Fitting a minibinder to a DUF98 domain protein

How can a small helical protein cover a surface where oily and charged groups lie side by side? That is the problem posed by this site on a DUF98 domain-containing protein from the Bacillus cereus group. Burying nonpolar side chains is generally favorable, but any polar group buried with them loses its water and needs another partner.

The target sequence is MHIKEYELSSYGRLVTYTKSSMTELLEIYHNTIIKVNLIRQNTDLPILKVFNTKLPDYFLVREATLESEETGEIFLYAISIVFIEKFQKEVMEDLIKGVEPIGKILDKYKLDTSRKIENVNIYQEEGMAKHLQIGCEDKILGKTYTINSEKEPLFLISEFFPLKKLIE

The starting binder, 66 residues in three helices, is MSKFEEALEELKKKFSPEAYAAVLEMLEFYLNYVFNGKDDISEEEYEEMLKIIKEAYEEYRKEKEE

This is the structural model for those sequences.
């Protein structure tokens, strides 16, 4: 759901509304290789374990930026939740390693997944601006989506982009 | 403090404030998904978790304003 539609450029509309791999889109559009800059990752967060439910016991939380390997330009700041117990061991190990973009791991193992956009909002957050290396009052577009297999979410992802780069 | 609240406090300690806030929003979404799919969470558990998440997010907003 969009609270307000800005005058998004063609690039801005692609980034905001694509249901395809963001890494692939960025590599094609910018003609560059995407590097994951891992800020922080933790796999020992048994938050959902405390309830008598069939919810996953553990999940991985990842804080990262996606950057051009060649120029260092930061395209987005991302927070990911990964339901790590749902993966085969070799996939789980690559996800935990945290050096490859999630989309490339899914392609490597030929996992049949789909993406569903859940929310698009505008943010003004000094901490996010710092991660994106933009002005502290600059607006940020945040896109939250799930990556699903057989109608079950495997990932919850929020990606944050400098709004200036997405408008005309 | 409930065990869920304690778990969220550990998350808050381990990540930046903006990352913590994003996780809270995503957890609220996930919780709604599970509840509406009628997958093994009672209405009482759902309401308790949702209240805790919303209170944690409001605390984040107050701390950000400081």
């Amino acid at each position: 759901m969009h609270i307000k539609e800005y005058e998004l450029s063609s690039y801005g509309r692609l980034v905001t509304y694509t249901k395809s791999s963001m890494t692939e889109l960025l590599e094609i559009y910018h003609n560059t290789i995407i590097k994951v800059n891992l800020i922080r990752q933790n796999t020992d967060l048994p938050i959902l374990k405390v309830f008598n439910t069939k919810l996953p016991d553990y999940f991985l939380v990842r804080e990262a930026t996606l950057e051009s390997e060649e120029t260092g330009e930061i395209f987005l700041y991302a927070i990911s939740i990964v339901f790590i117990e749902k993966f085969q061991k070799e996939v789980m190990e690559d996800l935990i390693k945290g050096v490859e973009p999630i989309g490339k791991i899914l392609d490597k193992y030929k996992l049949d997944t789909s993406r569903k956009i859940e929310n698009v909002n505008i943010y003004q957050e000094e901490g996010m601006a710092k991660h994106l290396q933009i002005g502290c009052e600059d607006k940020i577009l945040g896109k939250t989506y799930t990556i699903n297999s057989e109608k079950e979410p495997l990932f919850l992802i929020s990606e944050f982009f400098p709004l200036k780069k997405l408008i005309e | 403090m409930s065990k869920f609240e304690e778990a969220l406090e550990e998350l808050k300690k381990k990540f930046s404030p903006e990352a913590y806030a994003a996780v809270l929003e995503m957890l609220e979404f996930y919780l709604n998904y599970v509840f509406n799919g009628k997958d093994d969470i009672s209405e009482e558990e759902y309401e308790e978790m949702l209240k805790i998440i919303k209170e944690a997010y409001e605390e984040y907003r107050k701390e950000k304003e400081e």

Every structure here is modeled, and every binding outcome is a prediction from such a model, not a measurement. Mutations are always in the binder, and each round is compared with the current lead, initially the starting design.

Binder F4, in helix 1, rests against target I47 and F51. How does F4Y affect binding? It is predicted to impair it. The binder shifts: Y4 lies on target V50 and F51, while binder K14 and F15 lose contacts along the target's R40 to N42 strand. The added hydroxyl may be hard to fit without moving the helix.

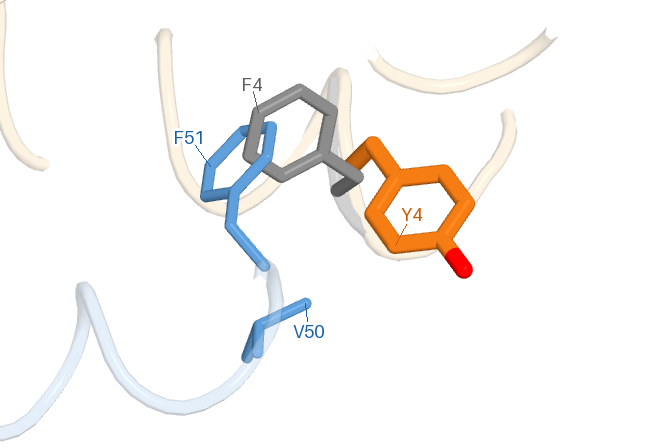
F4Y near target V50 and F51, with the old binder laid onto the new pose; the old side chain is gray, the new one orange and the target blue. Each close-up shows one of several predicted models, with close polar atoms joined by dashes; the text follows the consensus of the predictions, so the two can differ.

Binder S16, in the first loop, hydrogen-bonds to target E63. In helix 2, M26 nestles among target I79, I81 and L156 to S158, and Y33 meets P153 and the K151 backbone; M49, in helix 3, touches target F51. Is S16Y+M26Y+Y33V+M49L positive, negative or null for affinity? Strongly negative, by prediction. No reliable bound arrangement emerges. A rigid ring may crowd the space methionine fills, but no single mutation can be blamed.

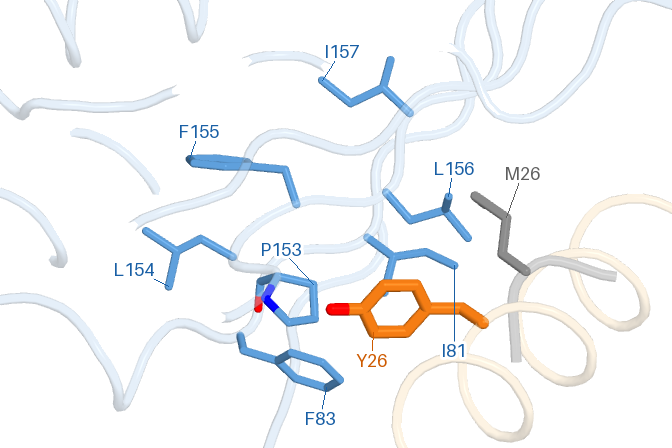
M26Y with target I81, F83 and P153 to I157.

Binder L11, in helix 1, touches target V61, and E45, in helix 3, touches F51. E18, early in helix 2, lies against target Y77, G127 and M128 and hydrogen-bonds to H131, close to the like-charged E63. Does L11M+E18R+M26V+E45Q raise, lower or preserve binding? It lowers predicted binding sharply. In a shifted pose, M11 meets target L45 and I47, R18 meets M128 and F160, V26 meets I81, F83 and L156, and Q45 has no steady partner. Losing the H131 bond and methionine's reach plausibly outweighs any relief of charge repulsion.

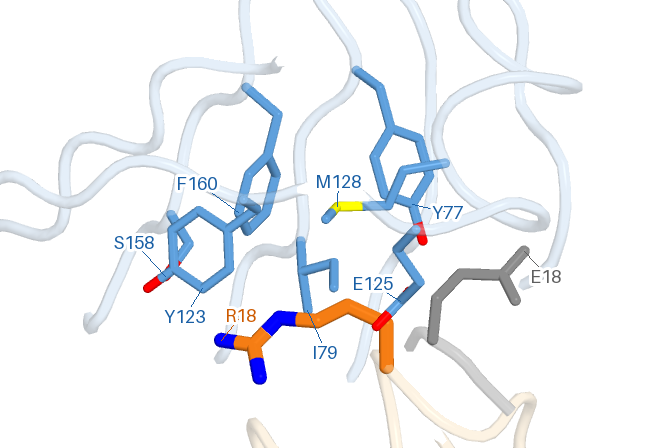
E18R with target Y77, I79, Y123, E125, M128, S158 and F160.

Binder E25, in helix 2, hydrogen-bonds to target Y123. Could E25L weaken the interaction? Unlikely; it is expected to stay similar. L25 makes no lasting contact, suggesting that the bond adds little, perhaps because water serves both partners equally well. The current lead stays.

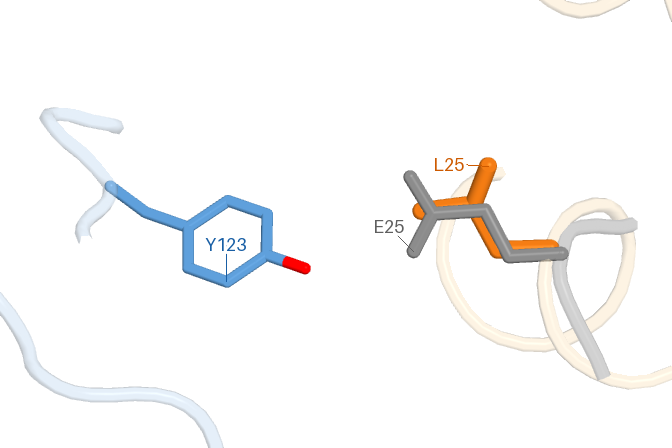
E25L beside target Y123.

Along binder helix 2, E18 bonds to target H131, A19 sits against E63 and I79, V23 grazes V61, I79 and I81, and E25 bonds to Y123. After E18D+A19R+V23F+E25P, does the binder attach better? No, it is predicted to attach far less well. The model cannot place it with confidence. Bulk at 19 and 23 could obstruct the approach to the target's strands, and proline could disrupt the helix.

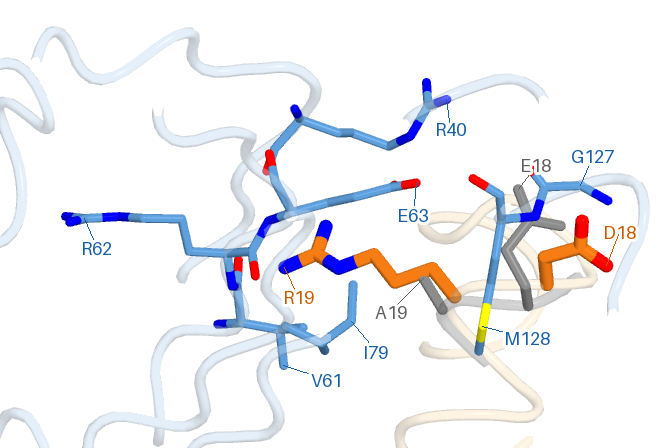
E18D and A19R laid onto the earlier pose, with target R40, V61 to E63, I79, G127 and M128.

Binder K14, ending helix 1, touches target N42 and forms a salt bridge with D44. F4 and E45 both touch target F51, and S16 bonds to E63. Is F4L+K14Q+S16H+E45K bad news for binding? Yes, very bad, the model predicts. L4 keeps target I47, K45 keeps F51, and Q14 hydrogen-bonds to R40 and N42. H16, however, moves to target G127, and binder F15 also leaves E63. Disturbing the loop's seat on E63 may cost more than the new bonds repay.

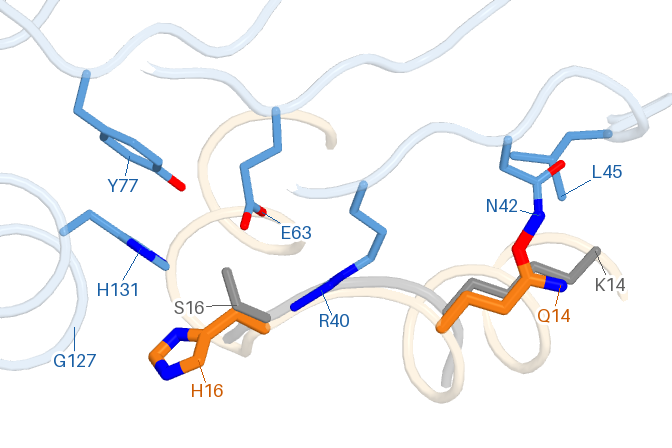
K14Q and S16H with target R40, N42, L45, E63, Y77, G127 and H131.

Binder A19 presses its methyl group against target E63 and I79. What is the outcome of A19N? Greatly impaired binding is predicted, and no dependable pose is found. With only one mutation, the position is clearly implicated. Probably there is too little room for a larger, polar group.

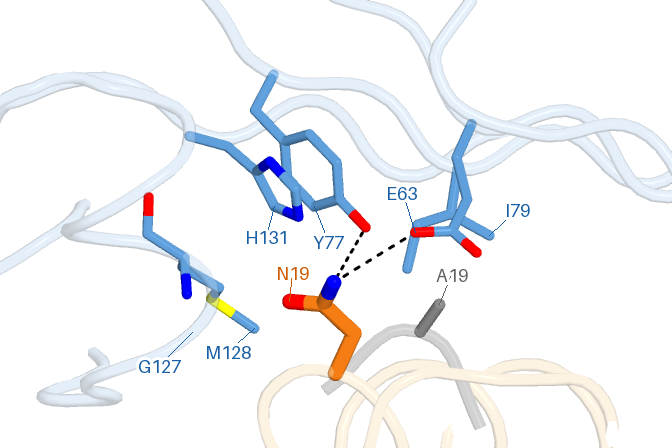
A19N with target E63, Y77, I79, G127, M128 and H131.

Binder F4 and E45 lie on the target helix carrying F51, K14 pairs with target D44, and Y33 bonds to the K151 backbone. How does F4I+K14L+Y33W+E45L rate for affinity? Null, by prediction, so it is not carried forward. I4 touches target V50 and W33 lies on E152 and P153, while L14 and L45 only brush the surface. Neither the salt bridge nor the backbone bond seems essential, although gains and losses could be cancelling.

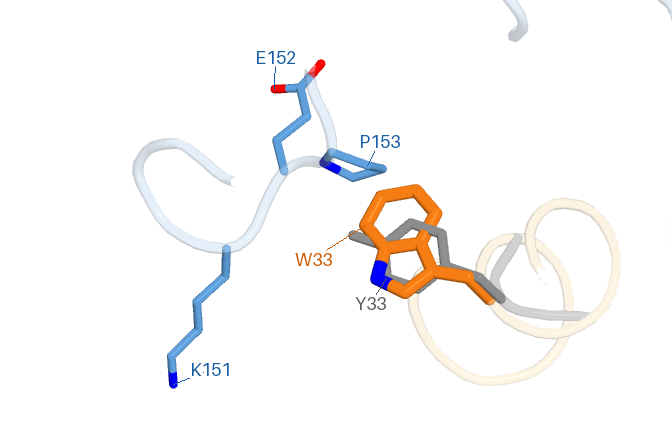
Y33W with target K151, E152 and P153.

Binder M49 leans on target F51 from helix 3. Does M49R raise, lower or preserve binding? It preserves it in the model, and the current lead stands. R49 lies against target V50 and hydrogen-bonds to its backbone, while binder L27 moves from target I81 to F51. This looks like an even trade, at a position that may be open enough to keep a charge hydrated.

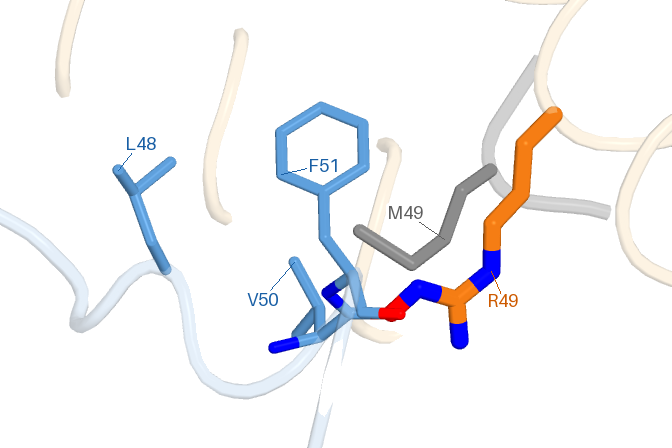
M49R with target L48, V50 and F51.

Binder A19 faces both the carboxylate of target E63 and the hydrocarbon of I79. Could A19D weaken the interaction? Yes, it is predicted to weaken it severely. No trustworthy complex forms in the model. Repulsion from E63 may contribute, but neutral asparagine fares badly too, so size and the cost of burying polar atoms are the likelier shared causes.

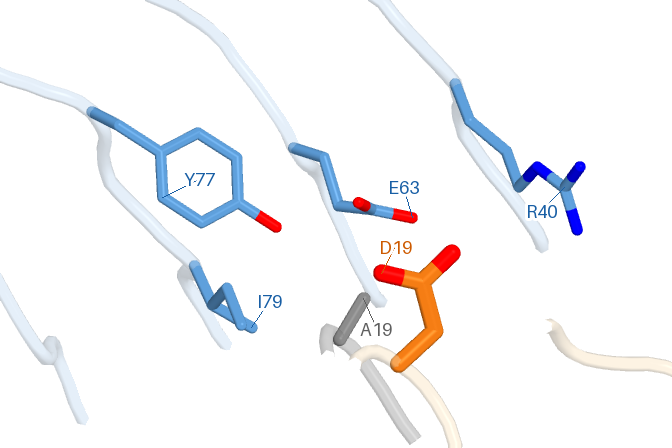
A19D with target R40, E63, Y77 and I79.

Binder L27, in helix 2, touches target I81, and D40, in the second loop, touches K54; K14 pairs with target D44 and E45 meets F51. Does K14L+L27Y+D40F+E45Q make the binder attach better? No, predicted attachment is much poorer. Y27 turns to target I47 and F59, F40 stays on K54, L14 only skims the surface and Q45 loses contact. K14L was tolerated in another combination, so suspicion falls more on the rest, perhaps on tyrosine's bulk within the interface.

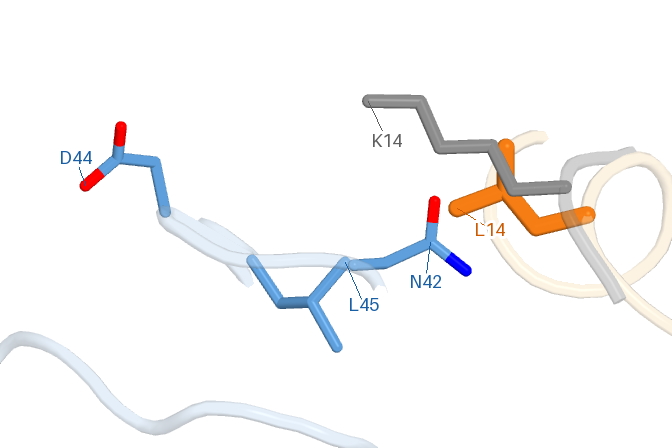
K14L with target N42, D44 and L45.

Binder Y30, in helix 2, fills a nonpolar patch of target L48, L55, F83, P153 and L156. K64, in helix 3, pairs with target E125, as K14 does with D44, and E18 bonds to H131. Is K14R+E18K+Y30K+K64R bad news? Yes, predicted binding falls steeply. The pose shifts, with R14 bonding to the target D44 backbone, K18 lying on I79 and F160, and R64 keeping the E125 bridge. K30 pairs with target E152 but nears the like-charged K86 and covers less of the patch. Lost aromatic packing and the lost H131 bond are both plausible causes.

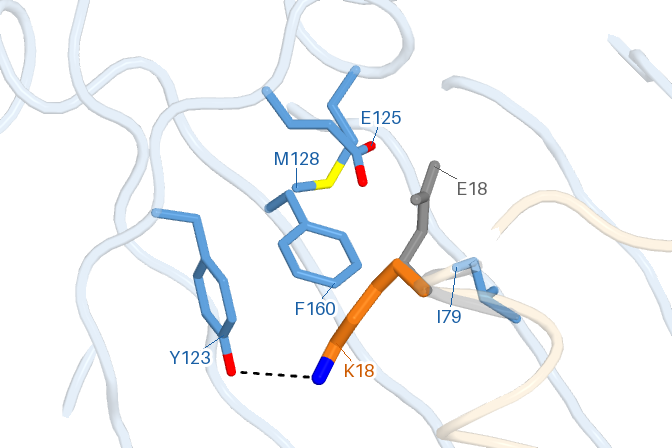
E18K with target I79, Y123, E125, M128 and F160, the old binder laid onto the new pose.

Binder F15, in the first loop, spreads over target R40 to N42, V61 and E63. M26 lies on the target's strands and K64 pairs with E125, while I52, in helix 3, has no regular target contact. What does F15P+M26V+I52E+K64R do? It badly impairs predicted binding, leaving the pose uncertain. Proline could distort the loop, valine could leave a gap, and glutamate could unsettle the binder's own fold; this round cannot separate them.

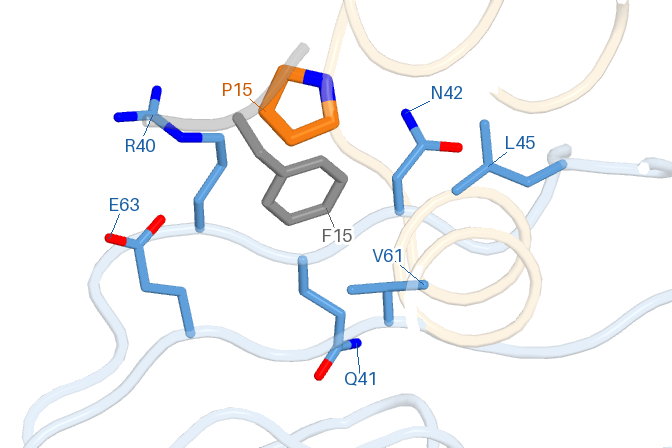
F15P laid onto the earlier pose, with target R40 to N42, L45, V61 and E63.

Apart from target V61, the ring of binder F15 touches polar residues: R40, Q41, N42 and E63. Is F15L positive, negative or null for affinity? Positive, the model predicts, and it becomes the current lead. L15 keeps only target V61, but binder K14 gains a backbone hydrogen bond to target N42 and a contact with L45, and binder V23 settles onto target I81. A smaller nonpolar group apparently lets its neighbors seat better.

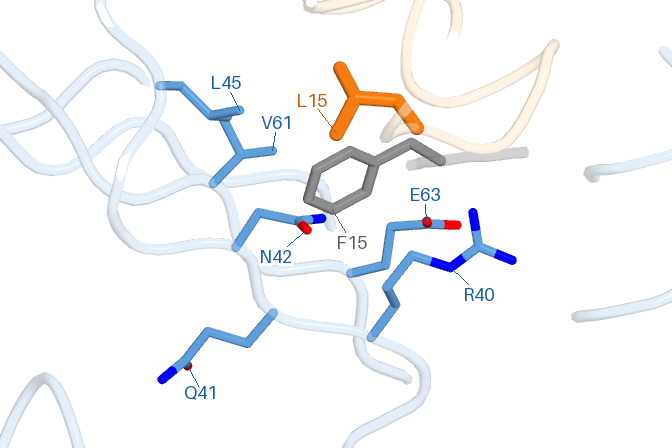
F15L with target R40 to N42, L45, V61 and E63.

With L15 in place, binder A19 still faces target E63 and I79. Does A19N now raise, lower or preserve binding? It lowers it greatly, by prediction. N19 touches both residues and even hydrogen-bonds to E63, but binder E18 loses target Y77, A22 loses F160 and L11 loses I47. The larger side chain seems to disturb the surrounding fit more than a hydrogen bond can repay.

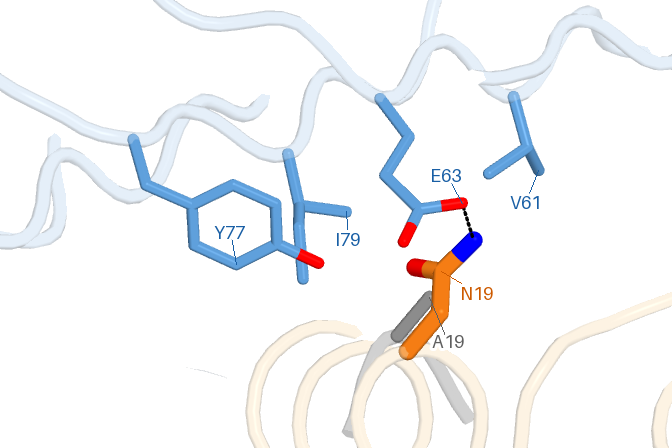
A19N with target V61, E63, Y77 and I79.

In the current lead, binder F29, in helix 2, touches target E118, N119 and T144, and M49 touches F51. D40 grazes target N52 and T53, and the terminal E66 has no steady partner. Could F29I+D40G+M49F+E66Q weaken the interaction? Unlikely; it is predicted to strengthen it, and the whole set joins the current lead. I29 keeps target E118 and T144 and adds L156, F49 lies on F51, and G40 and Q66 stay clear. Binder M26 gains target T144, and Y33 swaps its K151 bond for one with E118. Closer seating of helix 2 and aromatic packing on F51 may both help, but neither is tested alone.

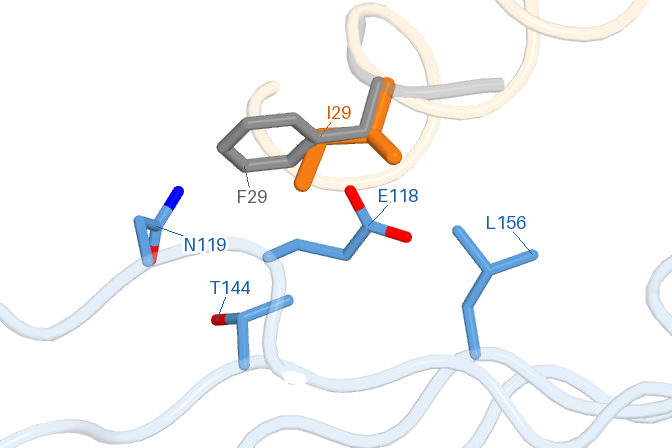
F29I with target E118, N119, T144 and L156.

Binder F4 now touches target I47, V50 and F51, and L8, also in helix 1, touches I47; the loop residues K38 and G40 have no steady partners. After F4N+L8I+K38R+G40A, does the binder attach better? No, about as before in the model, so the current lead is kept. N4 retains only target V50, and I8, R38 and A40 make no lasting contact, while binder E10 gains target P46. The start of helix 1 appears to contribute little, which suggests that F4Y suffered from poor fit more than from polarity.

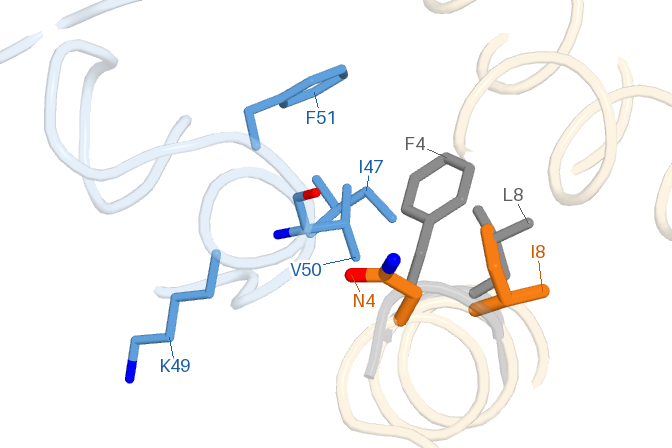
F4N and L8I with target I47, K49, V50 and F51.

In binder helix 2, V23 rests on target V61 and I81, E25 bonds to Y123, and M26 and I29 share T144 and L156. Is V23H+E25V+M26R+I29T bad news for binding? Yes, a large loss is predicted, with no convincing pose. Since E25L was tolerated, the likelier cause is placing polar or charged groups on the face that covers the target's nonpolar strand residues.

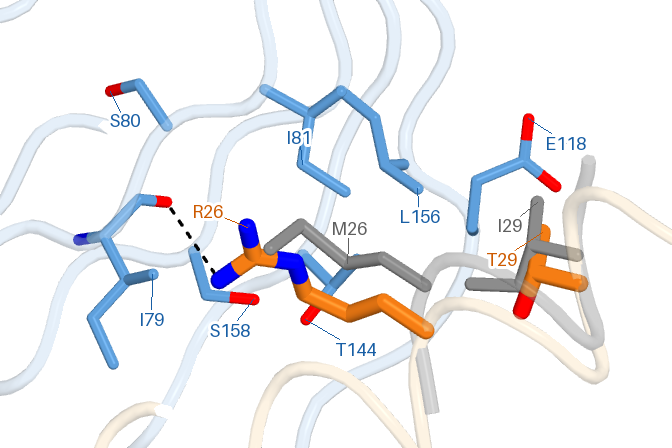
M26R and I29T with target I79 to I81, E118, T144, L156 and S158.

The best design overall is F15L+F29I+D40G+M49F+E66Q. It has a confidently modeled interface and is predicted to bind far better than the starting design.

Its sequence is MSKFEEALEELKKKLSPEAYAAVLEMLEIYLNYVFNGKDGISEEEYEEFLKIIKEAYEEYRKEKEQ

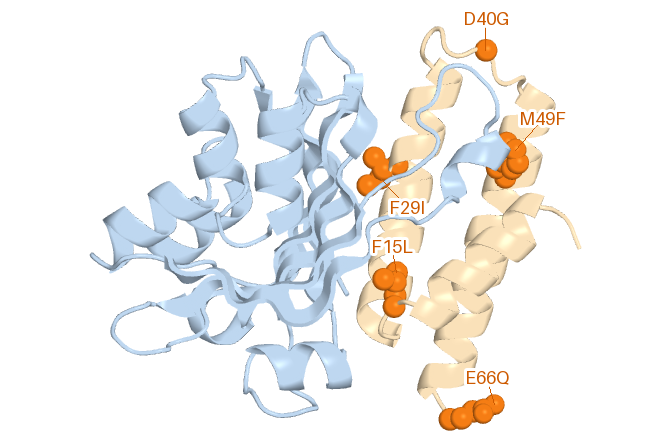
The final complex, with the target pale blue, the binder pale orange and the side chains that differ from the start as orange spheres.

What does this target want? The predictions favor a close, largely nonpolar fit of binder helix 2 against the target's strands. The clearest preferences are a tiny alanine at binder position 19, against target E63, and leucine over phenylalanine at 15, against V61. The favored design also has V23 on target V61 and I81, a long, flexible M26 across I79, I81 and L156 to S158, I29 by T144 and L156, aromatic Y30 in the patch around F83, and F49 on F51. Its polar anchors include binder S16 to target E63, E18 to H131, and Y33 to E118 and T146. These further choices rest on modeled contacts and combined mutations, so they are less certain.

Binder positions 14, 25 and 49 and the start of helix 1 appear more forgiving, though tyrosine at 4 is disfavored. The predictions argue against larger polar residues at 19 and, more tentatively, against replacing E18 or M26, putting charge at 30, or introducing proline in the first loop or helix 2. They give little reward to a new hydrogen bond that comes at the expense of the surrounding fit.